Client: My target is a (2Fe-2S)-binding protein from Pseudomonadota: MTKRTIVLMALAEVPVDRGRQCKVEGLDLALFRIGDAAYAIADSCPHQGASLANGKLQGALVSCPAHGLKFDVRTGCSSVSAELRTGNYPVRVIDGQIVLDIEEPQPQGVKEC

The starting binder is this nanobody: EVQLVESGGGVVQPGGSLRLSCAASGFTIGDYAMYWYRQAAGIERELIASISSDGSLLYVDSVKGRFTISRDNSENTMYLQMNSLRAEDTGLYYCAKIYSSYDPRTGILDARIDVWGQGTLVTVSS

The two are predicted to dock like this:
């Protein structure tokens, strides 16, 4: 199993009221900042595929711009359904830079919350 | 043909130093972000240091203060100076070329590891 670790961008480049969209190793991701911490989830809303990075972030919840479904950016979990989630990717902040750890794709789909 | 060739690995005592080289061919090393990774036996390959195309540096905590990444564009070579080596630094060291494309119109960064070297072995033992 090979783990991929990539330096993405400065934490300061991530907005406070929405996310920042990026593609990393072919994965479409949404990056979010809450205080001094960074979070990464899959950018595609699982219901209709809309970009979650373009949703409004209030606290830890981002609203899907297509249908208003809310997701916790720290976990990828829906606020209304344990089975509705997007992927969640571990990130670290090193010297003010967001560093992403990407593992090989897992054989299973969305994990239950 | 794009290639990266690491060299400079070897056996060294704890507290010792080594300098690794990553010679690039087929592209200009200064135009890209370049990383050093290491892999100890039974452990996944881990990032330890990077140098961006603009020269910005990043080190993970386990090597900060002991390792120095640099490059010489005239020799098309990246280096890793490793000082104060410890037993836990033992492993296979790889360099990597990073593809990074930023579209200022959309604000979307596209990043991936483009090319790996074959690795050079560092053994720290007394």
């Amino acid at each position: 199993m090979t783990k991929r670790t990539i330096v993405l961008m400065a934490l300061a480049e991530v907005p406070v009221d929405r996310g920042r969209q990026c593609k990393v190793e072919g994965l479409d991701l949404a990056l979010f900042r809450i205080g001094d911490a960074a979070y990464a989830i899959a950018d595609s809303c699982p219901h209709q595929g809309a970009s979650l990075a373009n949703g409004k972030l209030q606290g830890a919840l981002v609203s899907c711009p297509a249908h208003g479904l809310k997701f916790d950016v720290r976990t990828g979990c829906s606020s209304v359904s344990a089975e509705l989630r997007t992927g969640n990717y571990p990130v670290r902040v090193i010297d003010g830079q967001i560093v992403l750890d990407i593992e090989e794709p897992q054989p299973q789909g969305v994990k239950e919350c | 043909e794009v290639q990266l060739v690491e060299s400079g690995g070897g056996v060294v005592q704890p507290g010792g130093s080594l300098r690794l080289s990553c010679a690039a061919s087929g592209f200009t090393i200064g135009d890209y972000a370049m990383y050093w990774y290491r892999q100890a036996a039974g452990i996944e390959r881990e990032l330890i240091a990077s140098i961006s195309s603009d020269g910005s540096l990043l080190y993970v905590d386990s090597v900060k203060g002991r390792f120095t990444i640099s490059r010489d564009n005239s020799e098309n070579t990246m280096y890793l100076q490793m000082n104060s080596l410890r037993a836990e630094d033992t492993g296979l060291y790889y360099c990597a070329k990073i593809y990074s494309s930023y579209d200022p119109r959309t604000g979307i960064l596209d990043a991936r590891i483009d090319v790996w070297g074959q690795g050079t072995l560092v053994t720290v033992s007394s």

How does it sit?

Consultant: All structures and binding outcomes here are computed, with a model's score ranking the interfaces, and none is measured. Numbering is sequential along each chain, without an antibody scheme.

The binder's Y35 and Y37 hydrogen-bond to the backbone of target V7 and T5. In CDR2, L58 rests against target V7, I94 and Q97, while framework K64 forms a salt bridge with target D95. CDR3 runs alongside target Q21 to E25, making backbone hydrogen bonds.

Client: What does the substitution I113K do in CDR3?

Consultant: I113 lies against target R4 and I6, with a backbone hydrogen bond to E25. Lysine is predicted to be deleterious. The variant cannot be placed reliably, so contacts offer no explanation, though a positive charge near target R4 may be unwelcome.

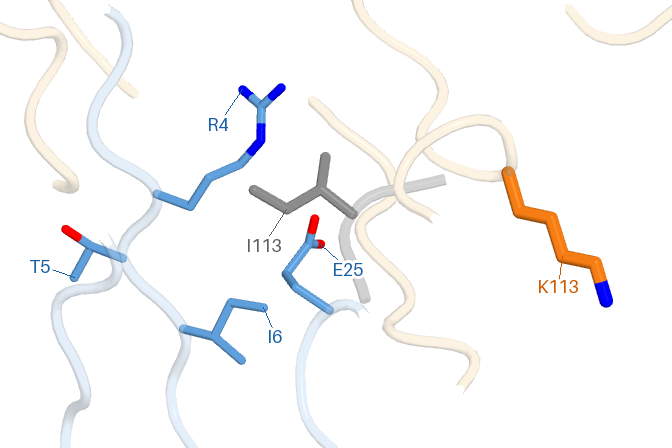
I113K is laid onto the earlier pose near target R4, I6 and E25, with the old side chain gray, the new one orange and target residues blue. Only one of the repeated predictions is pictured each time, with dashes for its possible hydrogen bonds; only those that persist from model to model count as bonds in the text.

Client: And L109F, in the same loop?

Consultant: L109 touches target L8 and pairs with the backbone of K23. This variant is superior by the score and becomes the current lead. Phenylalanine keeps those contacts, reaches target M9 and C22, and adds a backbone bond with Q21. The ring probably covers this nonpolar patch more fully.

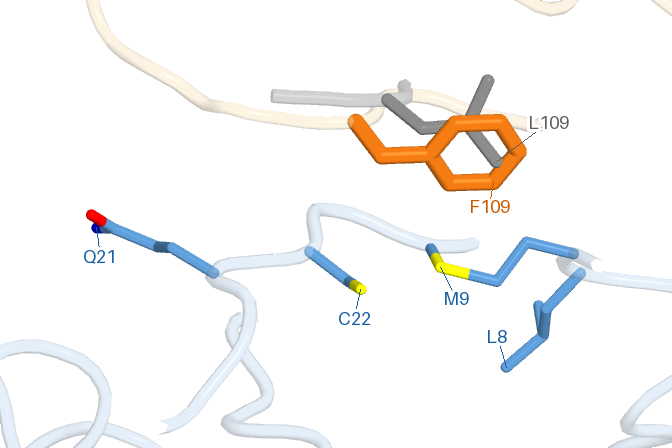
L109F is shown with target L8, M9, Q21 and C22.

Client: What about S56R in CDR2?

Consultant: S56 has no lasting contact with the target. Arginine is predicted to be strongly beneficial and is carried forward. It only grazes target M9, A10, E13 and Q97, but binder L57 and Y59 gain backbone hydrogen bonds to target Q97 and D95. A long, positive side chain near acidic E13 may help settle CDR2.

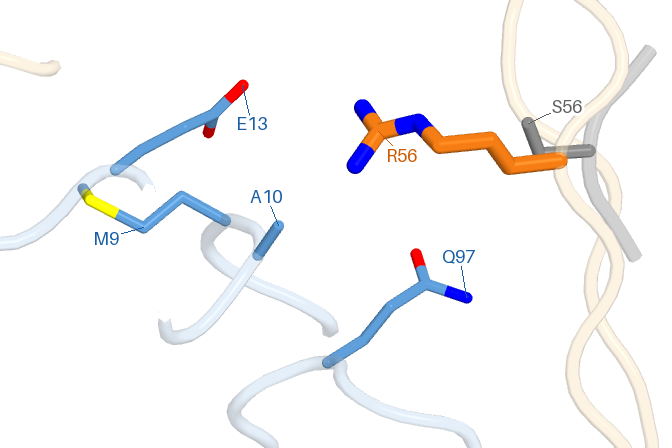
S56R is shown with target M9, A10, E13 and Q97.

Client: How does I113N fare?

Consultant: The isoleucine still meets target R4, I6 and E25. Asparagine is far inferior by the score. It makes no stable contact, and the binder shifts: its D114 and W116 engage target R4, while F109 and A111 lose backbone bonds with target Q21 and K23. A short polar residue seems unable to hold this end of CDR3 in place.

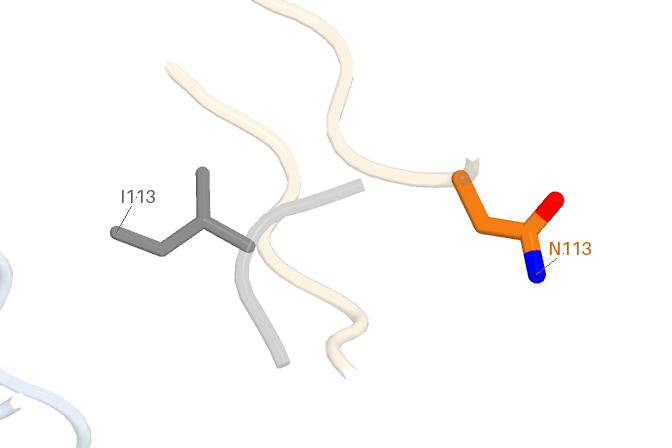
I113N is shown with the old binder laid onto the new pose and no target residue close enough to draw.

Client: What happens with F109L?

Consultant: F109 covers target L8, M9 and C22 and bonds with Q21 and K23. Returning to leucine is predicted to be deleterious. Only its backbone bond with K23 remains, and binder Y102 loses target R20. The ring's apparent advantage therefore holds with R56 present too.

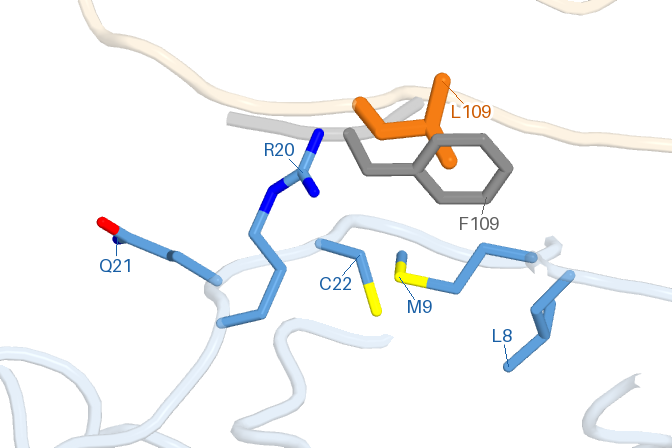
F109L appears beside target L8, M9, R20, Q21 and C22.

Client: And its neighbor, with I108K?

Consultant: I108 leans on target Q21 and K23. By the score, this variant is far inferior to the current lead. Lysine keeps Q21 but loses K23, although binder G107 gains a backbone bond to target R20. Isoleucine plausibly suits the hydrocarbon stem of K23, whereas another positive charge would be repelled.

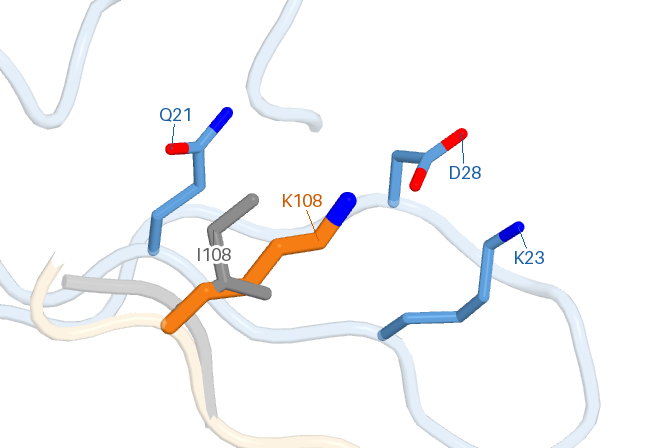
I108K is shown with target Q21, K23 and D28.

Client: What does L57I do in CDR2?

Consultant: L57 bonds to target Q97 through its backbone. The substitution is predicted to be neutral, so leucine stays. Isoleucine only brushes target D95 and Q97, suggesting that this side chain contributes little.

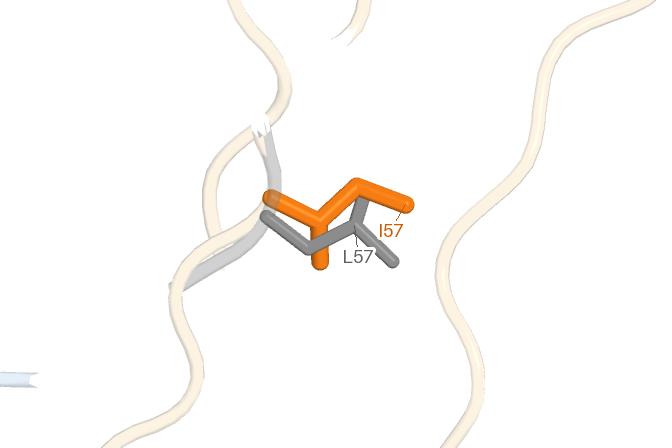
L57I is shown with no target residue near enough to draw.

Client: How about A111W in CDR3?

Consultant: A111 pairs with the backbone of target K23 and E25. Tryptophan is predicted to be strongly deleterious. It keeps those bonds, contacts target I6, L8 and V24, and hydrogen-bonds to the V7 backbone. However, binder L57 and Y59 lose their bonds to target Q97 and D95. Accommodating the bulk may disturb the fit elsewhere.

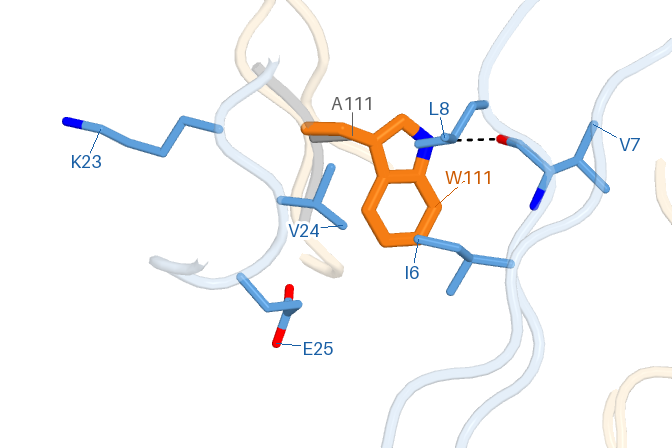
A111W appears among target I6, V7, L8, K23, V24 and E25.

Client: And L57Y?

Consultant: The leucine's contact is again its backbone bond to target Q97. The score is essentially unchanged, and the current lead stands. Tyrosine preserves that bond, though binder I113 loses touch with target I6. As with isoleucine, side-chain identity seems to matter little here.

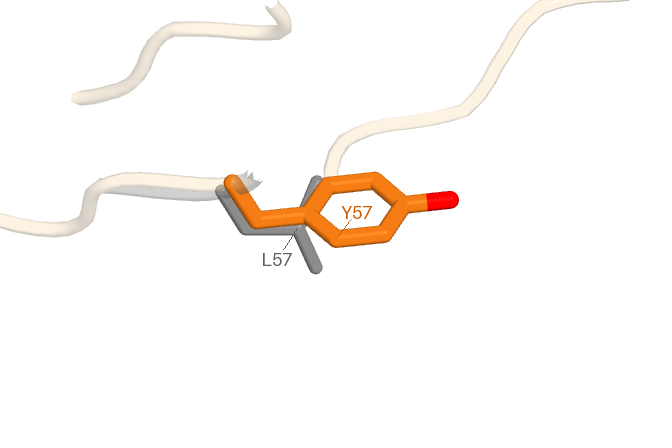
L57Y is shown with no target residue within drawing range.

Client: What about R56F?

Consultant: R56 lightly touches target M9, A10, E13 and Q97. Phenylalanine is inferior by the score. It rests on Q97, but the backbone bonds from binder L57 and Y59 disappear, as does the bond from Y102 to target R20. Size alone apparently cannot replace arginine's charge and flexibility.

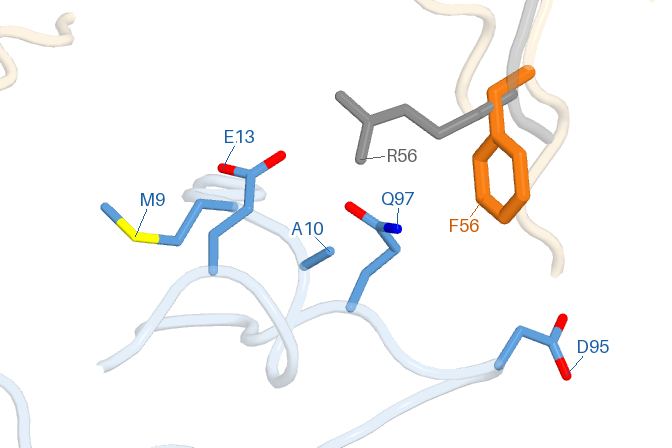
R56F is shown with target M9, A10, E13, D95 and Q97.

Client: How does D110T in CDR3 compare?

Consultant: D110 makes only glancing contact with target K23. Threonine is predicted to be beneficial and joins the current lead. Its contact with K23 is just as faint, while binder R112 and I113 lose their packing against target E25 and I6, respectively. The contacts do not explain the gain, though threonine's preference for extended backbones might contribute.

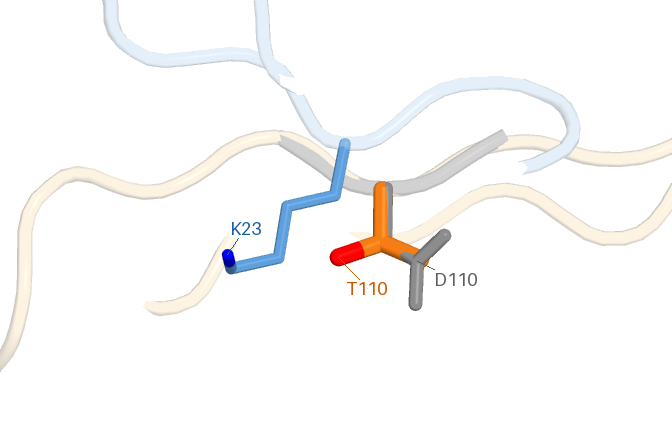
D110T appears beside target K23.

Client: What does I113N do with T110 present?

Consultant: Here I113 sits against target R4 and E25, retaining its backbone bond to E25. The prediction is again strongly deleterious. Asparagine finds no lasting partner and the binder moves, supporting the idea that isoleucine acts as an anchor.

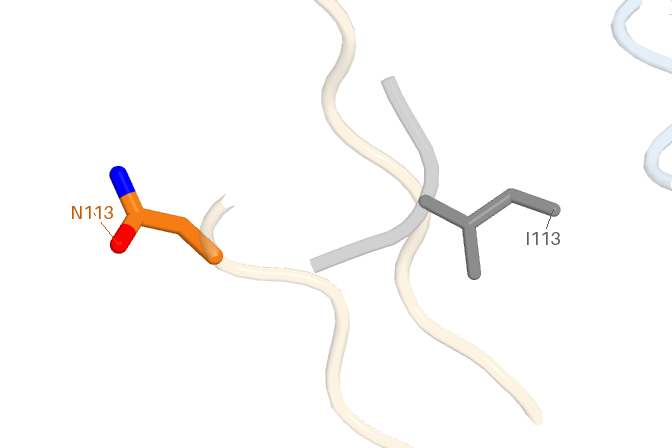
I113N is shown with the old binder overlaid on the new pose and no target residue within drawing range.

Client: And S101K, also in CDR3?

Consultant: S101 makes no consistent target contact. Lysine is predicted to be neutral and is not kept. It finds no partner either, which probably explains why the added charge matters so little.

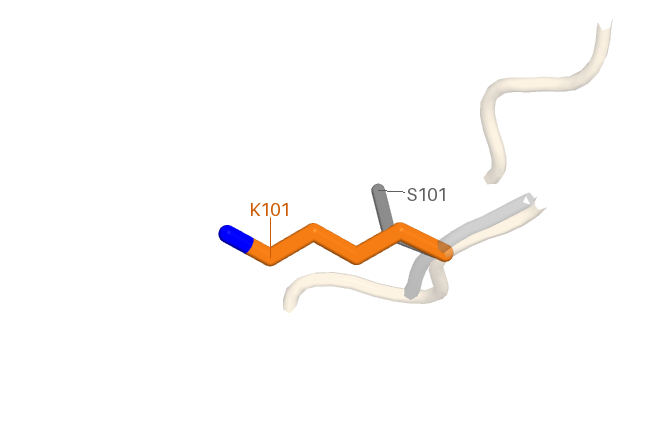
S101K is shown with no target residue close enough to include.

Client: What about A111V?

Consultant: The alanine still has its backbone bonds with target K23 and E25. Valine is inferior by the score. It reaches target I6 but loses the E25 bond, while binder L58 loses target V7 and Y102 loses its hydrogen bond to target R20. Even a small branch may crowd this backbone pairing.

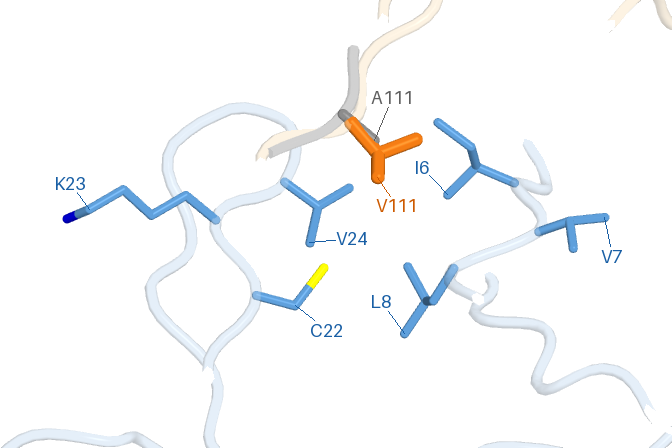
A111V appears among target I6, V7, L8, C22, K23 and V24.

Client: And A111I?

Consultant: This replaces the same alanine, paired with target K23 and E25, and is predicted to be deleterious. Isoleucine keeps both bonds and touches target I6, L8, C22 and V24, but binder F109 loses target L8 and Y102 loses target R20. Each larger residue here seems to gain local contacts at the expense of others.

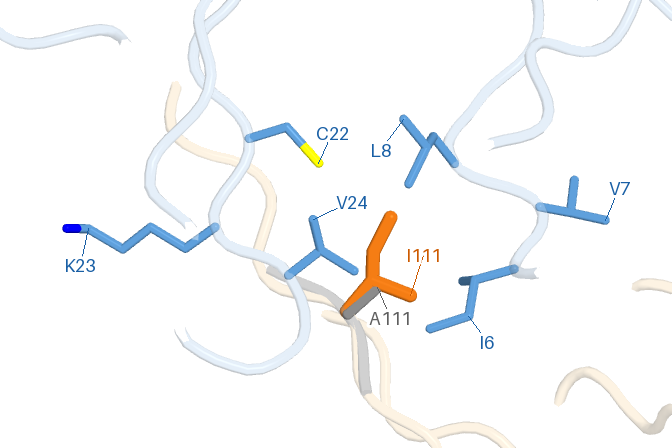
A111I is shown with target I6, V7, L8, C22, K23 and V24.

Client: What does L58G do in CDR2?

Consultant: L58 nestles against target V7, I94 and Q97. Glycine is far inferior by the score. No dependable pose emerges, so its contacts are unknown, but removing the side chain presumably leaves a largely hydrophobic patch uncovered.

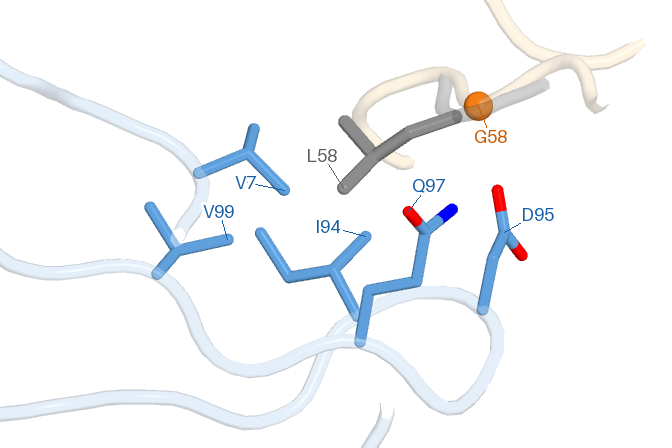
L58G is laid onto the earlier pose near target V7, I94, D95, Q97 and V99.

Client: Which design ranks highest overall?

Consultant: The one carrying S56R, L109F and D110T, which is far superior to the start by the score: EVQLVESGGGVVQPGGSLRLSCAASGFTIGDYAMYWYRQAAGIERELIASISSDGRLLYVDSVKGRFTISRDNSENTMYLQMNSLRAEDTGLYYCAKIYSSYDPRTGIFTARIDVWGQGTLVTVSS

Its interface is confidently predicted, and in it R56 forms a salt bridge with target E13.

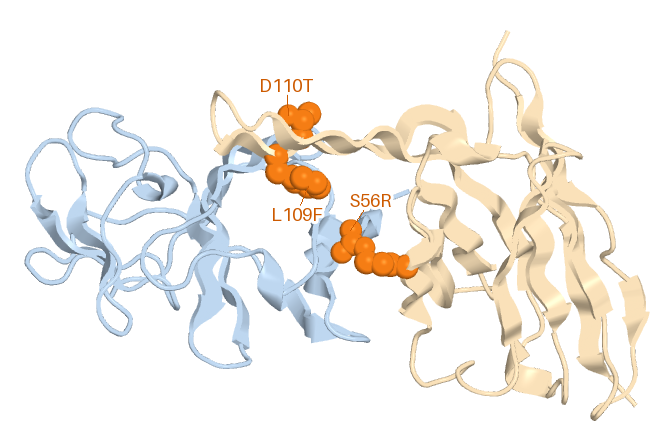
The final complex shows the target in pale blue and the binder in pale orange, with side chains that differ from the start as orange spheres.

Client: So what does this target want from a binder?

Consultant: The predictions favor a CDR3 that pairs with the backbone of target Q21 to E25, supported by well-fitted nonpolar side chains: isoleucine at binder positions 108 and 113, and phenylalanine at 109 over target L8, M9 and C22. They prefer a small alanine at 111 and, for unclear reasons, threonine over aspartate at 110.

In CDR2, they favor arginine at 56 near target E13 and leucine at 58 against target V7 and I94. Binder Y35, Y37 and K64 supply polar contacts, though no variant tests them, while positions 57 and 101 tolerate the substitutions tried.

They argue against lysine at 108 or 113 beside the target's basic residues, asparagine at 113, extra bulk at 111 and loss of the side chain at 58. Added contacts appear useful only when the rest of the interface stays seated.